# Binding a basic face of an MGMT family protein

A surface rich in arginine and lysine poses a chemical problem. Its charges invite acidic partners, but water competes for every salt bridge, and the hydrocarbon stems beneath those charges need nonpolar company. Such a surface forms the site on our target, an MGMT family protein from Candidatus Acidifodinimicrobium mancum.

Target sequence: MDEKIRMKVLKALRRIPHGKVTTYKHLAEIVGTSPRAVGKILSTNDEPDYYPCYKVIRSDGRVGGYTINNRNNRETESEKIRRLRKDGINVKDGLVQSDFIVKMK

The starting binder is an 84-residue minibinder: QRLDVLSEAEKDELMARMKQIMIEVGAPPQLLNVLPPGDPEDVFMMLGIEEPRLSPEERAVYERMMEELDQLMEEFIEEVLRRQ

Predicted structure:
């Protein structure tokens, strides 16, 4: 895995404003990498409190997956939703409304 | 990948063919459970999310699956462009 690309993705997470989310597609676009690489990088992030990977969702507004201790299932998705709600982001039926979604830079 | 040249109908067609490949290669349940995504890019993103958790046996299937998906993408986009 390209460590420079990994750090660019992780650092971009810190630019997501409080109470907002971004998408995997936008993150891939601003870093200049593939959606698959973004997914892999976020799923291997060991520091979600500092690099808030849970604030990245699908372009259609669905919350998507969340990897915790090498698990990605309904329980970890519920934890992602909990973290989003704690940040003031409304999640209804696994969906985040578009007014919470930002495009950085 | 030039997925932005595809119409919604063409994206649906591509998604159906991608799903068929994943089933035919015997993709592990955790990879099949990324379905249904609404967009081919979401499938690739979700496959990236799952890749680090694969066992060695699952990884062998994953690598074959990715070769076939990559080939499908190239052939499908060329086919769509020829229709124009």
């Amino acid at each position: 895995m390209d460590e420079k690309i990994r750090m660019k993705v992780l650092k971009a997470l810190r630019r997501i404003p409080h109470g907002k989310v971004t998408t995997y597609k936008h993150l891939a676009e601003i870093v200049g990498t593939s959606p698959r690489a973004v997914g892999k990088i976020l799923s291997t992030n060991d520091e979600p409190d500092y690099y808030p990977c849970y604030k990245v969702i699908r372009s259609d507004g669905r919350v998507g997956g969340y990897t915790i201790n090498n698990r990605n299932n309904r329980e970890t998705e519920s934890e992602k939703i909990r973290r989003l709600r704690k940040d003031g982001i409304n999640v209804k039926d696994g969906l985040v409304q578009s007014d919470f979604i930002v495009k950085m830079k | 990948q030039r997925l932005d040249v595809l119409s919604e109908a063409e994206k649906d067609e591509l998604m159906a063919r991608m799903k068929q490949i994943m089933i035919e290669v015997g993709a592990p349940p955790q990879l099949l459970n990324v379905l249904p995504p609404g967009d081919p890019e979401d499938v690739f993103m979700m496959l990236g999310i799952e890749e680090p958790r694969l066992s060695p046996e699952e990884r062998a299937v994953y690598e074959r699956m990715m070769e076939e998906l990559d080939q499908l993408m190239e052939e499908f986009i060329e086919e769509v462009l020829r229709r124009q």

All structures and binding outcomes here are computational estimates, and none has been measured.

The binder's helix 3 lies across the target's Y24, P35, G39, K40 and S43, reaching target R58 at one end and the N70–N72 loop at the other. Binder helix 4 touches target R36. Each variant is compared with the current lead, initially the starting design.

## Helix 3 and its surroundings

For the E68R variant, the interface is predicted to bind no differently. This helix 4 position has no steady target contact with either charge, which probably explains its tolerance. Binder P36 gains a contact with target R58, but the lead is unchanged.

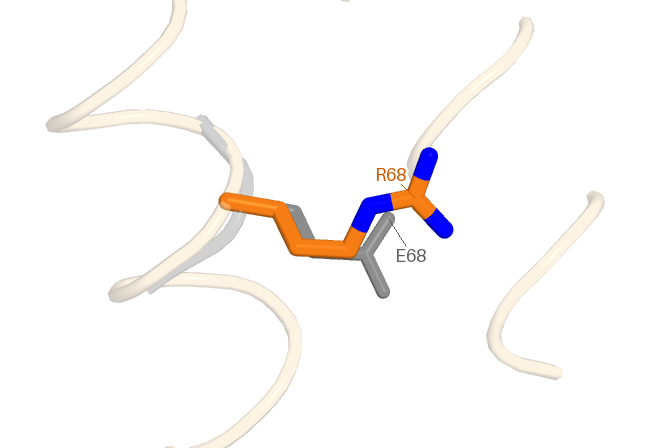
E68R, with no target residue close enough to draw; close-ups show the old side chain in gray, the new in orange and target residues in blue. Each close-up shows one of several predicted models, with close polar atoms joined by dashes; only those that persist from model to model count as bonds in the text.

With E41D applied, binding is expected to be greatly reduced, and the binder can no longer be placed with confidence. Binder E41, in helix 3, only grazes target K25 and P35. Aspartate keeps the charge on a shorter chain, and such faint contacts do not explain the loss.

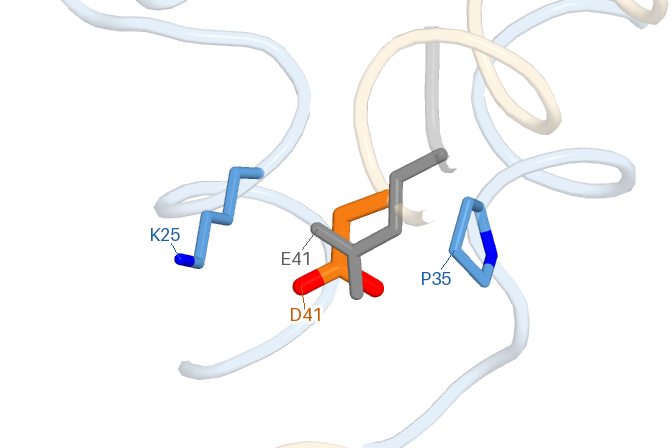
E41D beside target K25 and P35.

For the F44Q variant, the predicted affinity declines sharply, leaving no reliable pose. Binder F44 only brushes target R36. Its ring may instead support the binder's own helix packing, a job for which polar glutamine is poorly suited.

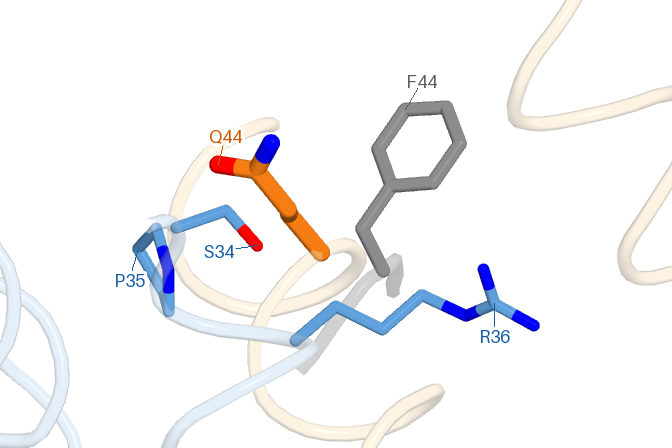
F44Q with target S34, P35 and R36.

With E50Y, the modelled affinity falls and the binding geometry becomes uncertain. Binder E50 hydrogen-bonds to target N72. Tyrosine can also form hydrogen bonds, but its bulky ring probably cannot put the hydroxyl where the carboxylate sat.

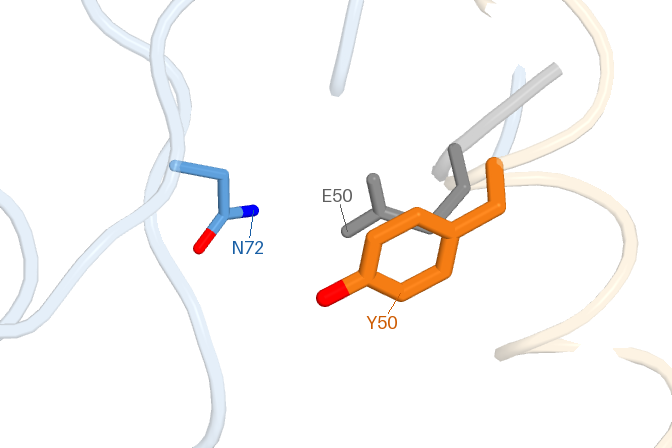
E50Y beside target N72.

For the G48L variant, the interface is predicted to bind far worse, with no dependable placement. The backbone of binder G48 hydrogen-bonds to that of target K40. Glycine lets main chains approach closely, and a leucine side chain plausibly forces them apart.

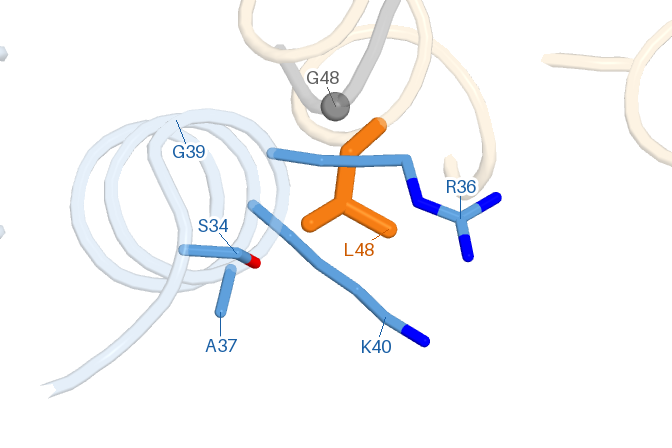
G48L laid onto the lead's pose, with target S34, R36, A37, G39 and K40.

With E51L applied, expected binding is strongly reduced and the pose is unresolved. Binder E51 lies against target K40 and forms a salt bridge with it. Leucine could cover the lysine's stem but cannot pair with its charge, which suggests that packing alone is insufficient.

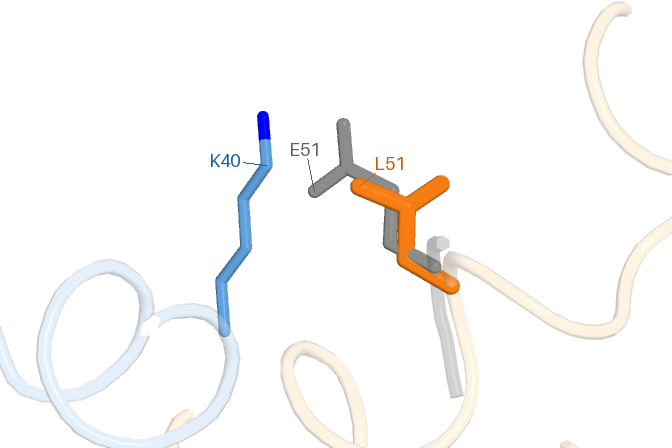
E51L beside target K40.

For the R53H variant, the computed affinity declines steeply, and no convincing complex emerges. Binder R53 rests along target N70, R71 and N72 and hydrogen-bonds to the N70 backbone. Histidine, shorter and mostly neutral, probably lacks the reach to follow this loop.

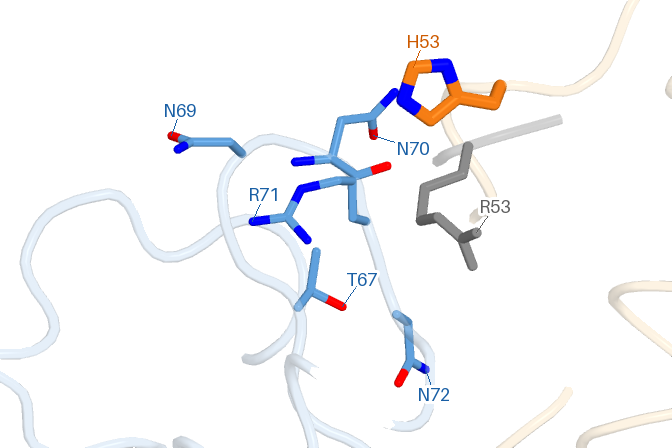
R53H laid onto the lead's pose, with target T67, N69, N70, R71 and N72.

## The R58 edge and the central patch

With P37S, the predicted affinity stays about where it was. Proline and serine at this binder loop position both just skim target R58. Binder D42 stops packing against R58, and binder R53 loses its hydrogen bond to target N70, so neither contact seems indispensable. The substitution is not kept.

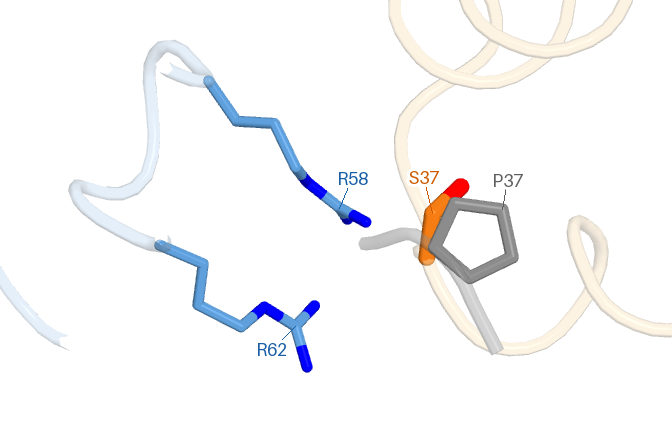
P37S near target R58 and R62.

For the M45E variant, the modelled interface binds much worse and has no trustworthy pose. Binder M45 nestles against target Y24, P35 and R58. Although the site is basic overall, these rings offer a nonpolar patch, where burying a carboxylate is likely to be costly.

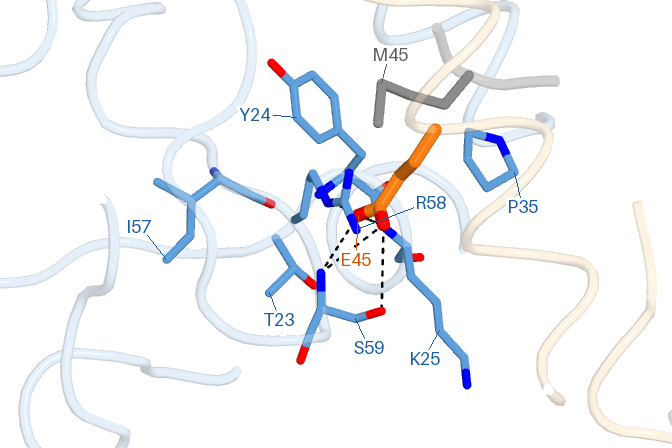
M45E with target T23, Y24, K25, P35, I57, R58 and S59.

With E41N+M45Q+P52A applied, predicted binding is reduced and the placement is doubtful. The binder gives up a marginal acid near target K25, the methionine on the nonpolar patch, and a proline ring against target K40 and T44. Poorer packing is a plausible cause, but no single substitution can be blamed.

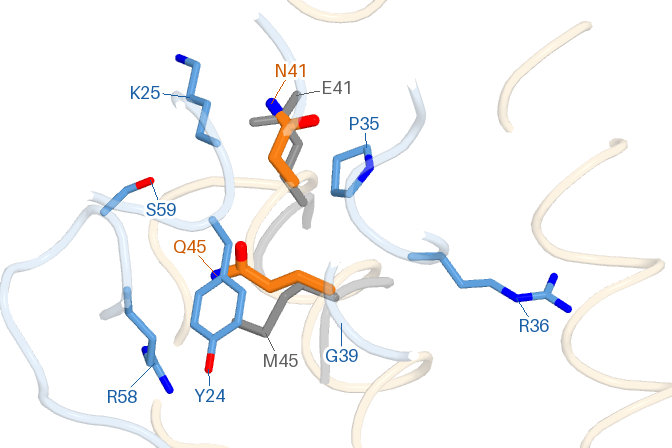
M45Q and E41N with target Y24, K25, P35, R36, G39, R58 and S59.

## The N-terminus and the contacts along helix 3

For the Q1S variant, the predicted affinity improves. Neither glutamine nor serine at the binder's N-terminus touches the target steadily, so the contacts offer no explanation. Q1S becomes the current lead, and subsequent variants carry it.

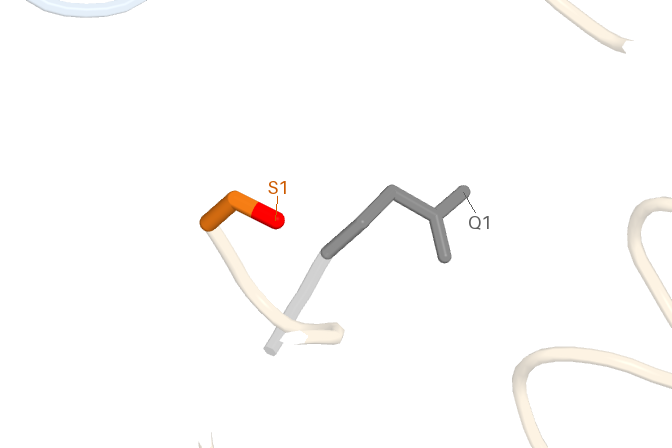
Q1S, with the earlier binder laid onto the new pose and no target residue close enough to draw.

With R53E, the computed affinity falls a long way, and the complex cannot be modelled reliably. In this lead, binder R53 simply lies against target N70. An acid might seem suited to a basic target, but glutamate is shorter and cannot donate hydrogen bonds. As with histidine, the loop appears to prefer arginine's long, flat-tipped side chain.

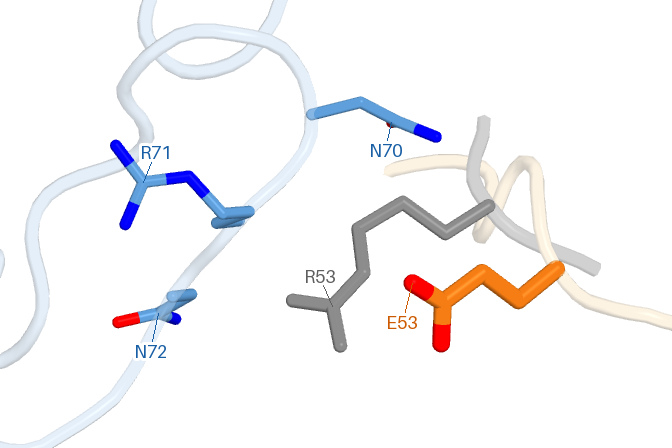
R53E laid onto the lead's pose, with target N70, R71 and N72.

For the E51D variant, the interface is expected to bind far worse, with its geometry unsettled. Aspartate retains the charge that binder E51 offers target K40 but is one methylene shorter. Taken with E51L, this suggests that the position needs both charge and reach.

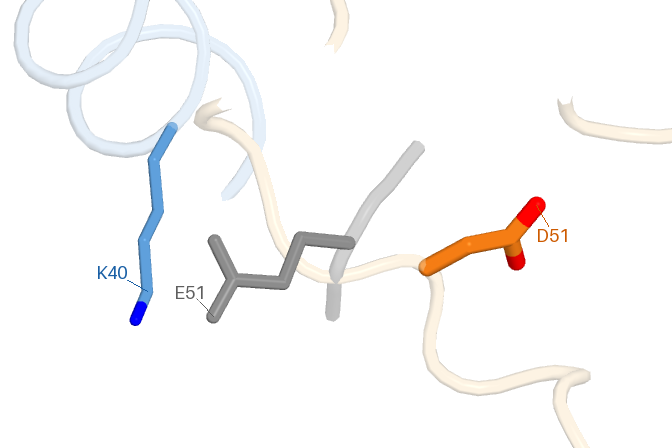
E51D laid onto the lead's pose, with target K40.

With V34A+I49M+I77V applied, predicted binding is enhanced. Binder positions 34 and 77, in helices 2 and 4, have no steady target contact before or after. In the lead, binder I49 touches target G39 and S43 and hydrogen-bonds to S43 through its backbone. M49 preserves all this and also reaches target Y24 and G65, while the backbone of binder P37 gains a hydrogen bond to target R58.

Flexible, unbranched methionine may fit this shallow surface better, although its contribution is not isolated. All three substitutions pass into the current lead.

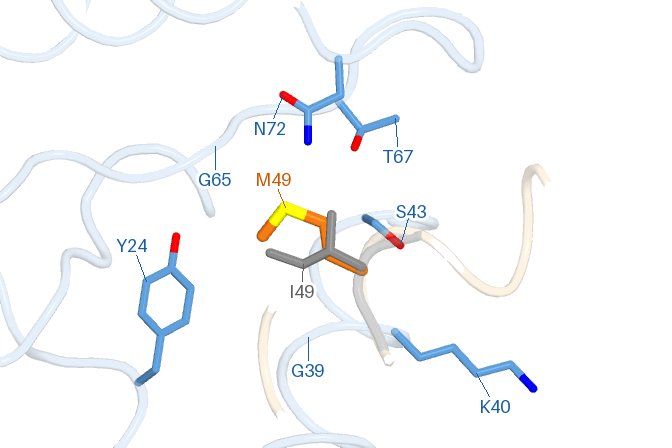
I49M with target Y24, G39, K40, S43, G65, T67 and N72.

## The acids and their nonpolar neighbors

For the D42E variant, the modelled affinity declines. Like binder D42, E42 packs and forms a salt bridge with target R58. It also escapes the like charge of target D60 and hydrogen-bonds to the target S59 backbone, while binder P37 loses its bond to R58. The longer chain may disturb the local fit, but these mostly favorable contacts do not account for the decline.

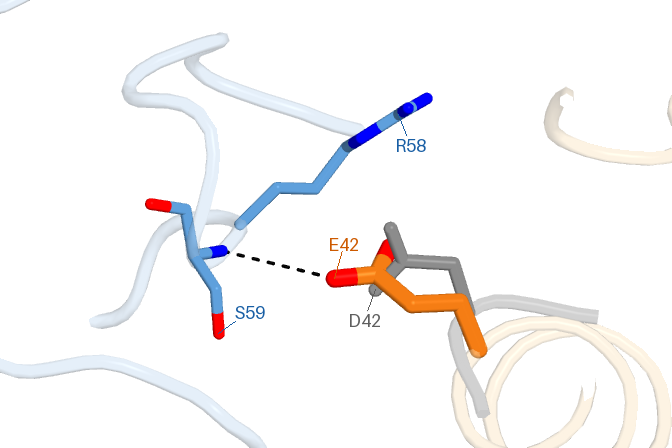
D42E with target R58 and S59.

With E41A+D42N+F44T, the predicted affinity falls heavily and no credible pose remains. The binder loses the charge that pairs D42 with target R58, a second acid near target K25, and the ring that skims target P35 and R36. Weaker electrostatic attraction and a less stable helix are both possible, and this variant cannot separate them.

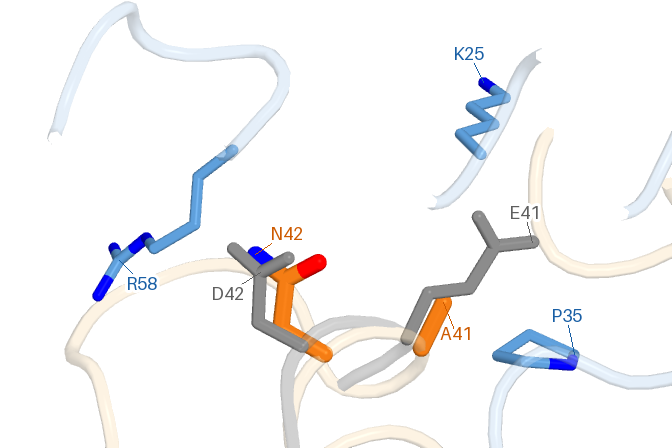
D42N and E41A laid onto the lead's pose, with target K25, P35 and R58.

For the D42N+M49K+P52I variant, the computed interface binds much worse and its arrangement is uncertain. Binder position 42 is again neutralized, a positive charge replaces the methionine against target Y24 and G39, and branched isoleucine replaces the proline beside target K40 and T44. Lysine seems a poor match for a snug contact on a basic face, though any of the three could contribute.

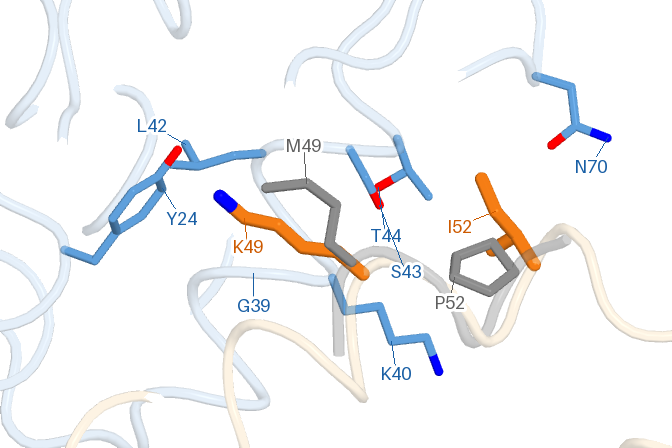
M49K and P52I laid onto the lead's pose, with target Y24, G39, K40, L42, S43, T44 and N70.

With E51R applied, binding is expected to be severely reduced, with no secure placement. Arginine puts a positive charge where binder E51 paired with target K40, close to target R36. Likely repulsion fits the requirement suggested by leucine and aspartate: an acid of the proper length.

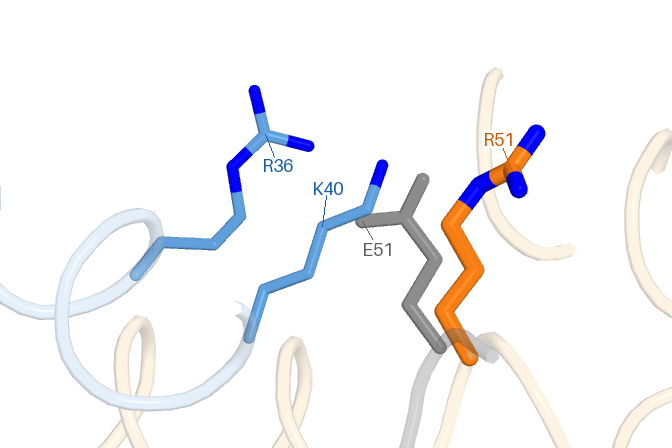
E51R laid onto the lead's pose, with target R36 and K40.

For the E41D variant of the current lead, the predicted affinity improves, and the substitution is kept. Where binder E41 grazed target K25 and P35, D41 settles against P35, and binder R53 gains contact with target N72. The gain comes despite the loss of the bonds to target R58 from binder P37 (a hydrogen bond) and D42 (a salt bridge).

The same substitution was strongly unfavorable in the starting design. Its effect therefore seems to depend on the surrounding sequence, perhaps through a small shift in how helix 3 sits.

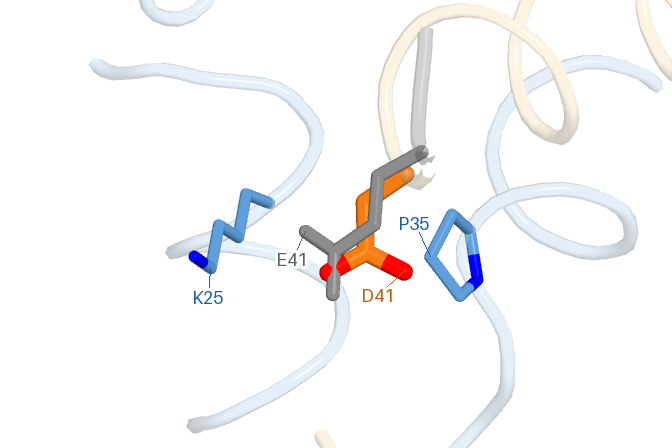
E41D in the background containing M49, beside target K25 and P35.

## The interface as a whole

The best design is Q1S+V34A+E41D+I49M+I77V. It has a confidently modelled interface and is predicted to bind far better than the starting design.

Final sequence: SRLDVLSEAEKDELMARMKQIMIEVGAPPQLLNALPPGDPDDVFMMLGMEEPRLSPEERAVYERMMEELDQLMEEFVEEVLRRQ

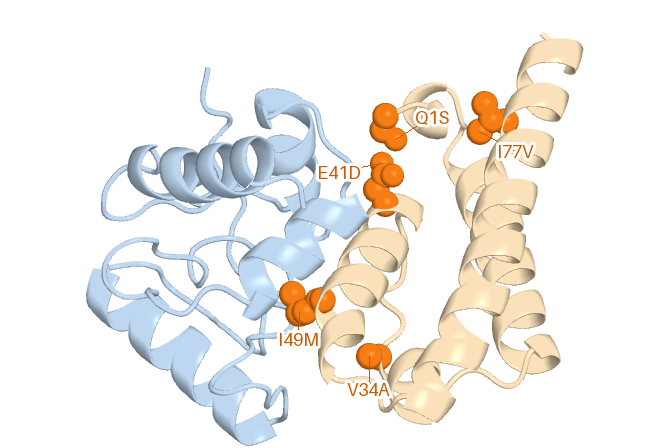
The final complex, with the target in pale blue, the binder in pale orange and side chains that differ from the start as orange spheres.

The predictions favor a nonpolar center bordered by precisely placed polar groups, mostly on binder helix 3. Methionines at binder positions 45 and 49 cover the target surface around Y24, P35, G39 and S43. Binder position 48 favors glycine, and F44 is worth preserving despite its faint contact. Binder P52 fits against target K40 and T44, although it was never changed alone.

Around that center, the models favor glutamate at binder position 51 for target K40 and R36, glutamate at 50 for target N72, arginine at 53 for the target's N70 loop, and aspartate at 42 beside target R58. Aspartate at binder position 41 is favored only in the later background. Binder Y62 and M66 against target R36, and binder D4 paired with target K25, add contacts whose importance is untested.

The predictions argue against charge in the nonpolar patch, bulk at binder position 48, and replacing E51 or R53. Even a substitution that conserves charge needs checking, because this target appears to care about side-chain length as well.